Target, a Pseudomonas DUF2845 domain-containing protein: MPFNALRVSVLLILSTIVWPAHAESLRCGSQLVNTDDHISEIYRKCGRPGSRANLGYIEVVDSYRRRSDVKVEEWVYGPWNGMYHYLTFRGDRLFKIESKRGQ

Starting binder, a 118-residue nanobody: QVQLVESGGGLVQAGGSLRLSCAASGSISSIYGMGWYRQAPGKERELVAAIRIGSGTTYYADSVKGRFTISRDNAKNTVYLQMNSLKPEDTAVYYCAARLFGSSTLYWGQGTQVTVSS

The predicted pose of the binder on its target:
């Protein structure tokens, strides 16, 4: 009985790279700011934001079920080369950077 | 353009409840946050509550925590503020606000008056 030739196709499975959320950066001119940087360092390096929004407090619960309220503020930079940058601060630390192209 | 229309304000006795609504219309696909601010005469406008679209994360001013609840209708572009255990110091004009990607400005409604009598 003839054996059918088994074609072994090497499928390159592109693994999805899961980027750690806390490893975000923003370039302000020649300087770089990162998540977890102090809010005063962001102001020094990036200057006055185009807008600031006080978002009040978020309740966070730690692994010991302790509740604390953390102040939240948003700064918006841009447009820089068509991009807007939305910086969320929790307390006095940069928590998140979201960059979106303008209209 | 986004338009925000508040409703549900009025006069209520201390200890009472009110529910505010804010309907958003127009170019609403870019909205990533909505919330309520208030301004009493002679005071700065202050945050009351906010909600992040998508995650549903909620934020509150300390002065209203445990008494007020912000929520969003899943069919959506309407946010609500349930205000319980109202106090005279809650008297203010309440404004709906929206935060949009692609803009650095907040969009504001016209406001609705809440008056809490003793």
């Amino acid at each position: 009985m003839p054996f059918n030739a088994l074609r072994v196709s090497v499928l390159l499975i592109l693994s999805t790279i899961v980027w750690p959320a806390h490893a975000e950066s923003l370039r302000c001119g020649s300087q770089l700011v990162n998540t977890d940087d102090h809010i005063s360092e962001i102001y020094r390096k990036c200057g006055r934001p185009g807008s600031r929004a006080n978002l009040g407090y978020i309740e966070v619960v730690d692994s010991y079920r302790r509740r604390s309220d953390v102040k939240v503020e948003e700064w918006v930079y841009g447009p820089w080369n068509g991009m807007y940058h939305y910086l969320t601060f929790r307390g006095d630390r940069l928590f998140k950077i979201e960059s979106k192209r303008g209209q | 353009q986004v338009q925000l229309v508040e409703s549900g304000g009025g006069l209520v006795q201390a200890g009472g409840s009110l529910r505010l609504s804010c309907a958003a219309s127009g170019s609403i696909s870019s909205i990533y946050g909505m919330g309520w601010y208030r301004q009493a005469p002679g005071k700065e406008r202050e945050l009351v509550a906010a909600i992040r679209i998508g995650s549903g994360t909620t934020y509150y001013a300390d002065s209203v925590k445990g008494r007020f609840t912000i929520s969003r209708d899943n069919a959506k572009n309407t946010v609500y503020l349930q205000m319980n255990s109202l106090k005279p110091e809650d008297t203010a004009v309440y404004y709906c606000a929206a935060r949009l990607f692609g803009s650095s400005t907040l969009y504001w409604g016209q406001g609705t008056q809440v008056t809490v009598s003793s």

The site lies mainly on the target's β-strands. It combines hydrophobic and aromatic residues (L55, Y57, I58, V72, V76, Y86) with acids (D69, E74, E98) and lysines (K96, K100). The binder's CDR2 and nearby framework cover target L55 to I58, while CDR1 and CDR3 meet around target E74 and Y86.

Numbering is sequential along each chain rather than by an antibody scheme. Structures and binding effects alike are computed by a model, not measured. Every substitution is in the binder, and each candidate is built from and compared with the reference, the best design so far.

## Candidate 1: Y59→D + R99→S

Once Y59→D + R99→S is made, the binder is predicted to grip the target more loosely than the reference does. In the reference, CDR2's Y59 packs on target L55, I58 and V72, and CDR3's R99 lies against L55 and forms a salt bridge with target E74. The candidate has no reliable pose. A charge on a hydrophobic patch and a lost ion pair could each be responsible.

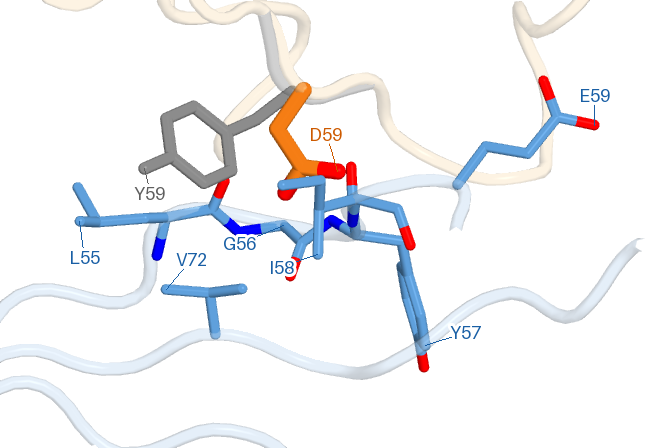
Y59→D laid onto the reference pose near target L55, I58 and V72, with the old side chain gray, the new one orange and target residues blue. Dashes in these pictures mark polar contacts in a single prediction; the text goes by what most predictions agree on, which may be fewer bonds.

## Candidate 2: Y59→W

Y59→W likely disfavors complex formation in the model, and the binder's placement becomes uncertain. Tryptophan keeps an aromatic ring for target L55, I58 and V72 but is larger than tyrosine, so this patch may select for shape as well as hydrophobicity.

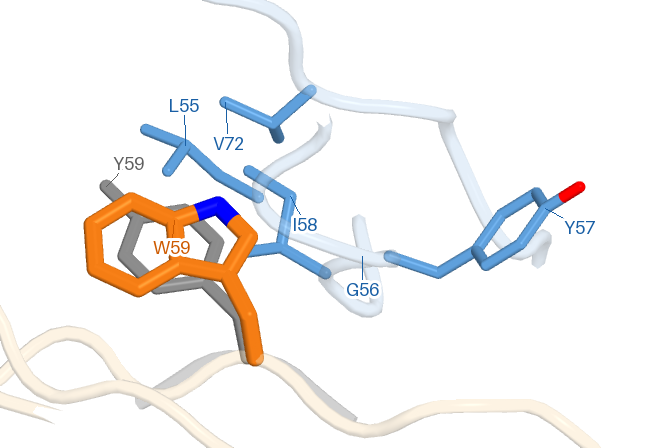
Y59→W near target L55, I58 and V72.

## Candidate 3: F101→I

The model estimates that F101→I diminishes binding. CDR3's F101 rests on target Y86, E98 and K100, whereas the isoleucine version does not dock convincingly. A short, branched side chain probably cannot cover the target's ring and long side-chain stems as a flat aromatic does.

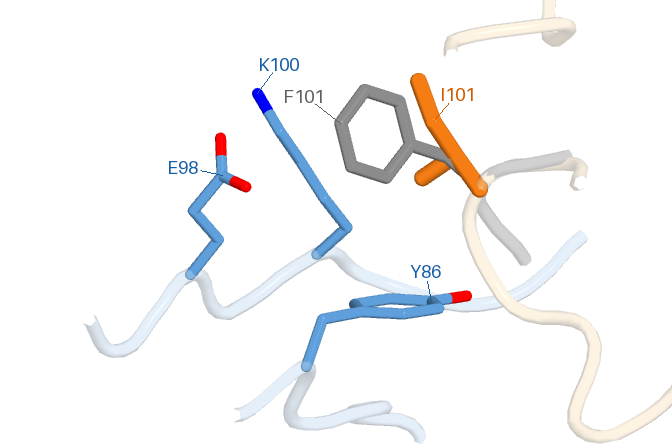
F101→I overlaid on the reference pose, with target Y86, E98 and K100.

## Candidate 4: Y32→V

The binder carrying Y32→V underperforms the reference in predicted binding. CDR1's Y32 hydrogen-bonds to target E74 and packs on both E74 and Y86. Valine has neither the reach nor a hydrogen-bond donor in its side chain, which may explain why no clear pose emerges.

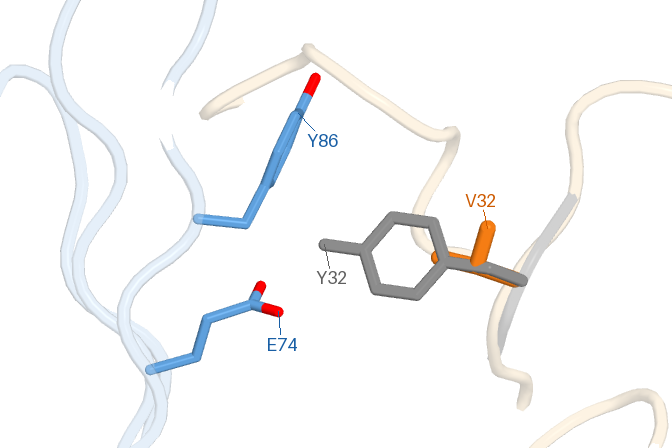
Y32→V overlaid on the reference pose, with target E74 and Y86.

## Candidate 5: Y32→R

The Y32→R form is expected to grip the target less tightly. Arginine could in principle replace tyrosine's hydrogen bond to target E74 with a salt bridge, but the model cannot place this candidate with confidence. A complementary charge alone appears insufficient in this background.

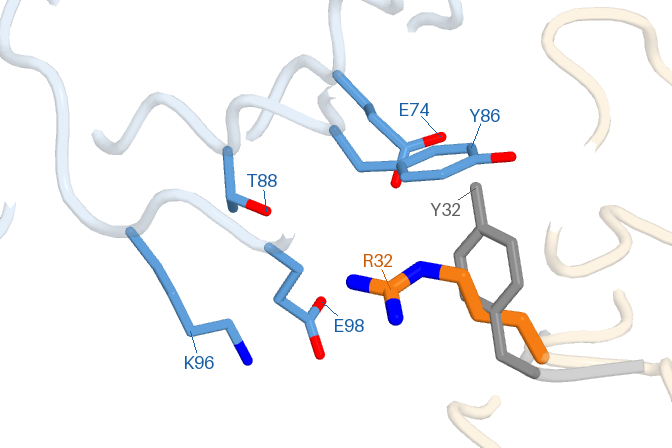
Y32→R overlaid on the reference pose, with target E74, Y86 and E98.

## Candidate 6: G102→M + S104→L

G102→M + S104→L seems to hurt predicted binding. In the reference CDR3, G102 makes a backbone hydrogen bond to target Y86, while S104 makes one to target S51 and sits against V76. The candidate's pose is unresolved. Bulkier side chains may crowd a loop that approaches the target closely, though the two effects cannot be separated.

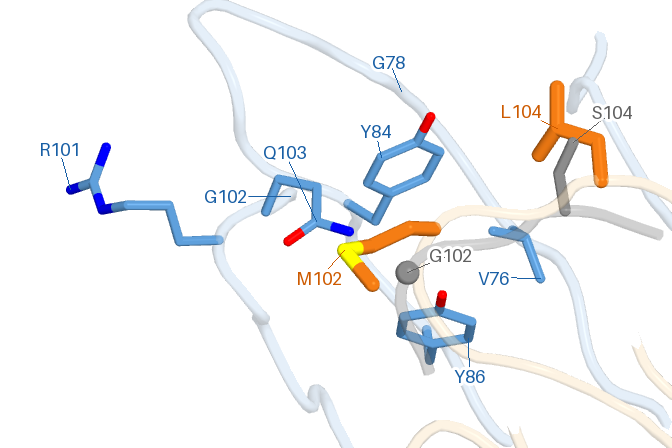
G102→M + S104→L near target V76, Y84 and Y86.

## Candidate 7: R99→G

Once R99→G is made, the computed grip is looser than that of the reference, and no dependable pose remains. Glycine removes the side chain that pairs with target E74 and packs on L55. The loss here suggests that binder R99 matters in its own right.

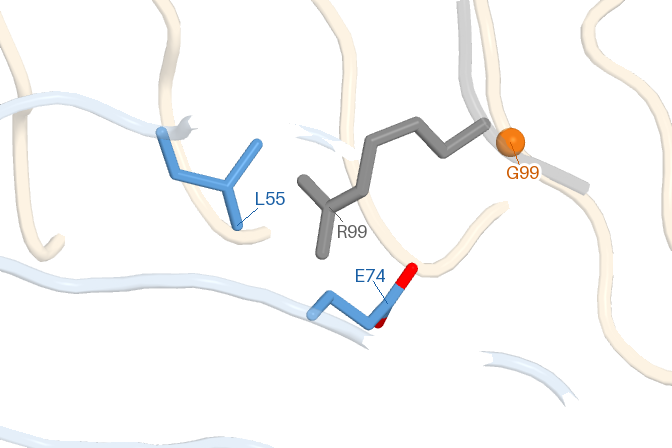
R99→G near target L55 and E74.

## Candidate 8: S103→T

S103→T likely favors formation of the modelled complex, and this candidate becomes the reference. Both residues make the same backbone hydrogen bond from CDR3 to target Y86, so the contacts do not explain the gain. Threonine's branching might steady the loop.

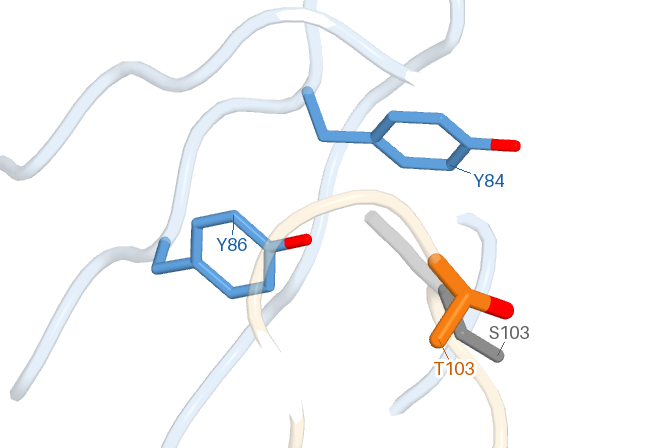
S103→T near target Y84 and Y86.

## Candidate 9: F101→R + T103→I

The model estimates that F101→R + T103→I greatly diminishes binding, and it finds no trustworthy pose. Arginine replaces the ring lying on target Y86, E98 and K100, and could repel K100 even while attracting E98. Isoleucine removes the hydroxyl from a residue that bonds to Y86 through its backbone. Either change could contribute.

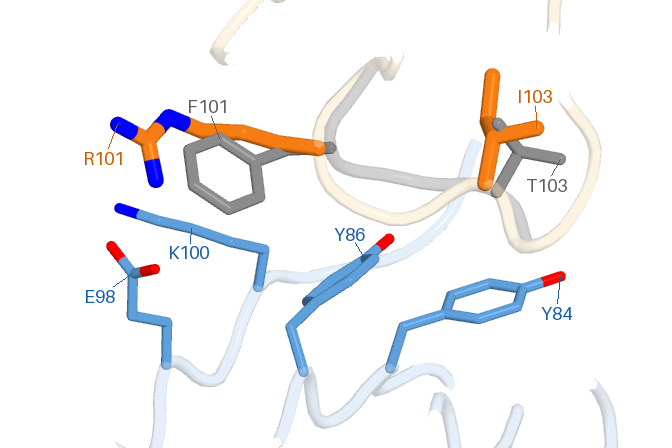
F101→R + T103→I overlaid on the reference pose, with target Y84, Y86, E98 and K100.

## Candidate 10: G33→F

The binder carrying G33→F falls far below the reference in predicted binding. CDR1's G33 has no stable contact with the target, and the phenylalanine version has no settled pose. The ring may be hard to accommodate among its present neighbors, but the contacts give no direct explanation.

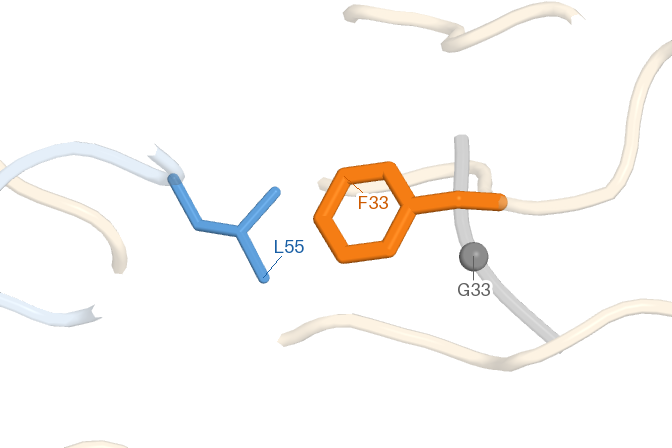
G33→F near target L55.

## Candidate 11: Y32→K

The Y32→K form is predicted to grip the target much less tightly. It gives up tyrosine's hydrogen bond to target E74 and its ring packing on E74 and Y86. Lysine's charge suits the nearby acid, yet in this background the model finds no convincing arrangement that uses it.

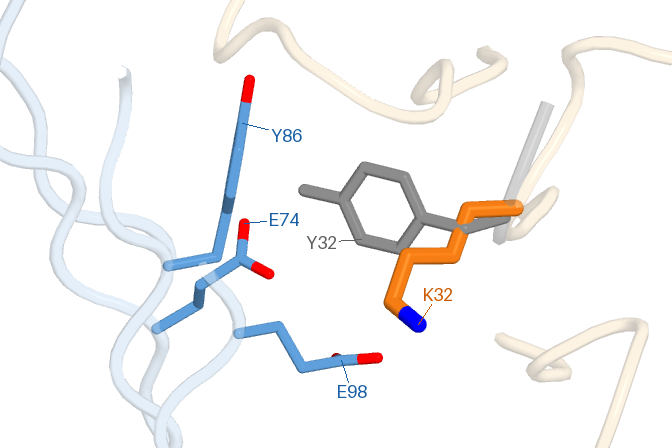
Y32→K overlaid on the reference pose, with target E74, Y86 and E98.

## Candidate 12: R99→L

R99→L seems to hurt modelled binding severely, leaving the docking uncertain. Leucine could plausibly take over arginine's packing against target L55, but it cannot form the salt bridge with E74. Hydrophobic bulk appears to be a poor replacement for this charge.

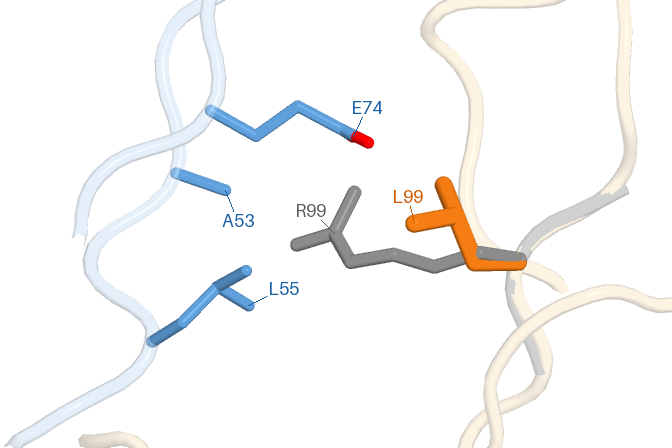
R99→L overlaid on the reference pose, with target A53, L55 and E74.

## Candidate 13: F101→W

Once F101→W is made, the binder is predicted to grip the target more tightly, and it becomes the reference, with T103 retained. Tryptophan packs on the same target residues as phenylalanine: Y86, E98 and K100. Its broader ring probably covers them more fully, consistent with the poor showing of isoleucine here.

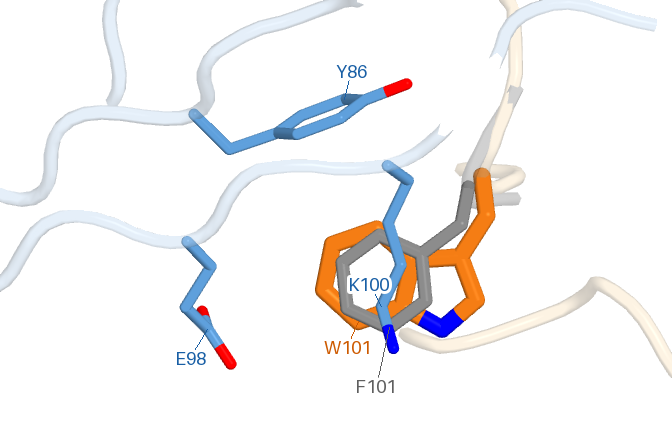
F101→W near target Y86, E98 and K100.

## Candidate 14: Y32→K + T103→R

Y32→K + T103→R likely favors complex formation in the model, and both substitutions are carried forward. Binder K32 replaces tyrosine's hydrogen bond with salt bridges to target E74 and E98, while still packing on Y86. Binder R103 keeps the backbone hydrogen bond to Y86.

The interface also shifts elsewhere. Framework Y37 gains a hydrogen bond to the backbone of target N54, and binder T57 leaves target I58. Binder R99 moves off target L55, packs on E74 and hydrogen-bonds to S51.

Y32→K alone is strongly unfavorable in candidate 11, so its effect appears to depend on W101, R103 or both. The gain cannot be assigned to either new substitution individually.

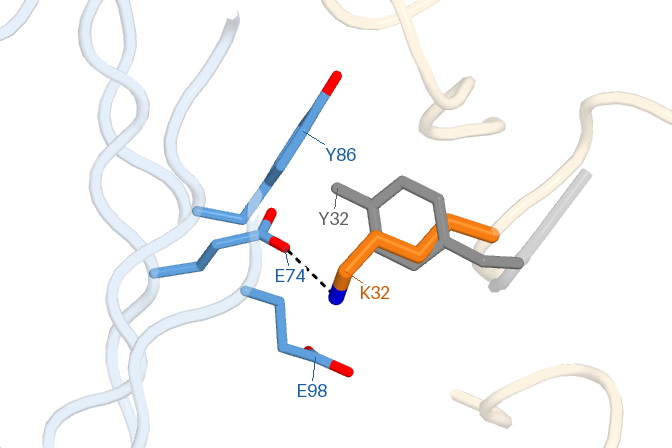
Y32→K near target E74, Y86 and E98.

## Candidate 15: R99→L

The model estimates that R99→L sharply diminishes binding in this background too, with no credible pose. Binder R99 now pairs with target E74, hydrogen-bonds to S51 and packs on E74, V76 and Y86. Leucine can make neither polar interaction, and having binder K32 beside the same acid apparently does not compensate.

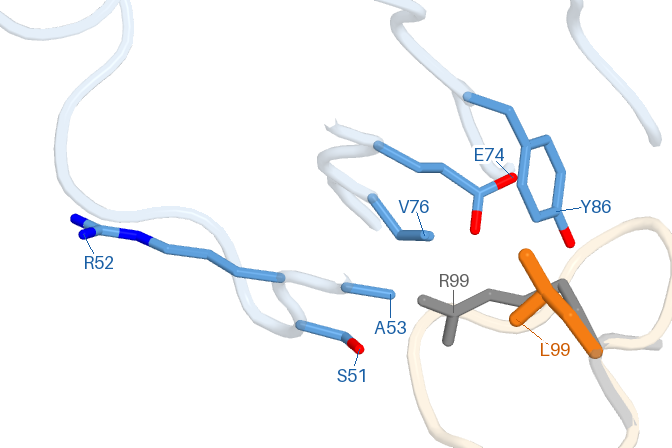
R99→L overlaid on the reference pose, with target S51, E74, V76 and Y86.

## Candidate 16: R52→E

The binder carrying R52→E underperforms the reference in computed binding. CDR2's R52 forms a salt bridge with target E98 but sits near the like charge of K96. Glutamate does not pair with that lysine and only grazes target L55. Binder R99 also returns to L55, losing target S51, V76 and Y86, while binder Y59 gains packing on target Y57. The bridge to E98 seems worth more than relief from the repulsion.

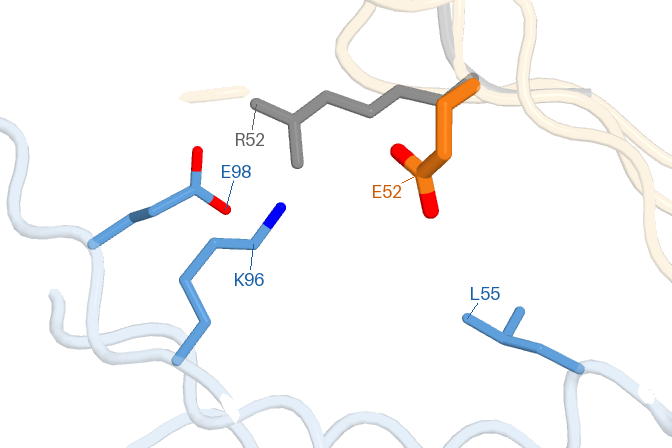
R52→E near target L55, K96 and E98.

## Candidate 17: R99→T

The R99→T form is expected to grip the target far less tightly, and its position on the target is unclear. Threonine is polar, but it is uncharged and probably too short to span target S51, E74, V76 and Y86. Every replacement of binder R99 so far sacrifices both reach and positive charge.

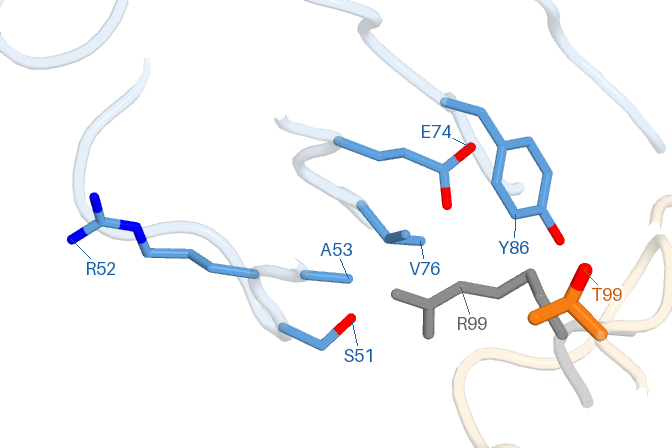
R99→T near target S51, E74, V76 and Y86.

## Candidate 18: S104→G + L106→V

S104→G + L106→V seems to hurt predicted binding greatly. In the reference CDR3, S104 bonds through its backbone to target S51 and packs on V76 and Y84, while L106 just brushes target A53. The candidate yields no firm pose. Glycine may loosen the loop and lose packing, but valine could also disturb the loop's support.

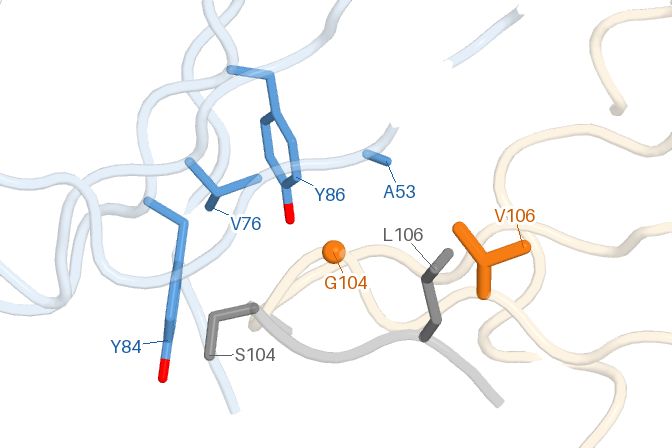
S104→G + L106→V near target A53, V76 and Y84.

## Candidate 19: G33→F

Once G33→F is made, the binder is predicted to grip the target more tightly than the reference does, and the substitution is kept. Where glycine makes no lasting contact, phenylalanine packs on target L55 and E74.

The same substitution is strongly unfavorable in candidate 10, before the binder has K32, W101 and R103. In that earlier reference, binder R99 lies on target L55. Its move away from L55 may have made room for the ring, though no candidate tests this directly.

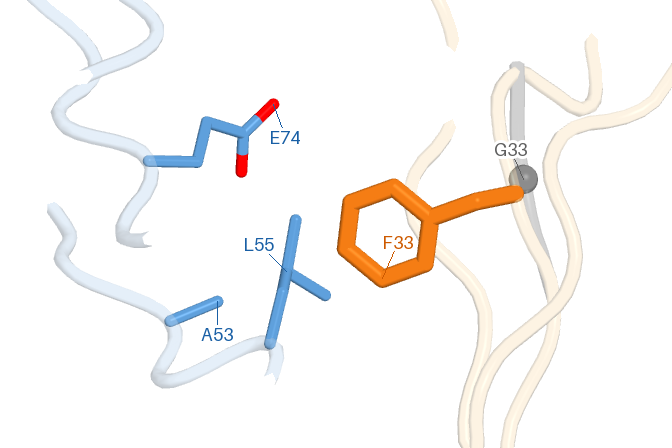
G33→F near target A53, L55 and E74.

## Final design

Candidate 19 is the best overall, with a confidently modelled interface and far better predicted binding than the start. It carries Y32→K + G33→F + F101→W + S103→R.

Final sequence: QVQLVESGGGLVQAGGSLRLSCAASGSISSIKFMGWYRQAPGKERELVAAIRIGSGTTYYADSVKGRFTISRDNAKNTVYLQMNSLKPEDTAVYYCAARLWGRSTLYWGQGTQVTVSS

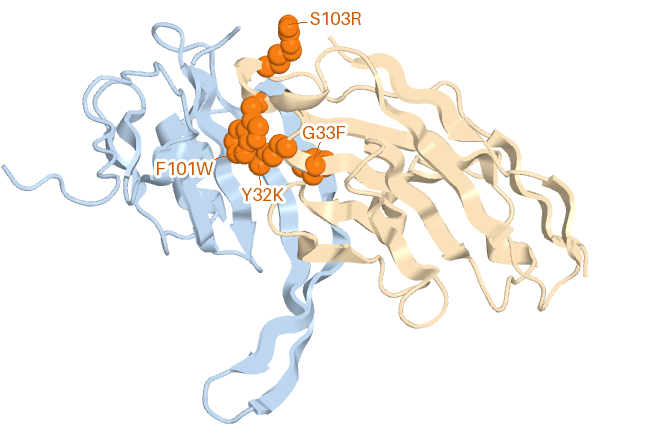
The whole final complex, with the target pale blue, the binder pale orange and the side chains that differ from the start as orange spheres.

## What this target wants

The predictions favor long, positively charged side chains facing the target's glutamates. Binder R99 is the clearest case, pairing with target E74 and reaching S51, V76 and Y86. Binder R52 pairs with target E98, and K32 adds another salt bridge to E74.

They also favor aromatic rings that fit their patches: binder W101 on target Y86, E98 and K100, Y59 on target L55, Y57, I58 and V72, and F33 on target L55 and E74. K32 and F33 depend on context. Lysine is favored only alongside W101 and R103, and phenylalanine only once all three are present.

CDR3's backbone supplies hydrogen bonds to target Y86 and S51. Binder position 103 accepts threonine or, in the final setting, arginine, while G102 and S104 seem best retained, although each is changed only as part of a pair. The framework extends the interface, with binder Y37, L47 and Y60 along target N54 to Y57, and binder K65 paired with target D69.

The predictions argue against a short or neutral residue at binder position 99, an acid at 52, a non-aromatic residue at 101 and tryptophan at 59. Valine and arginine at 32 are also disfavored in the starting background.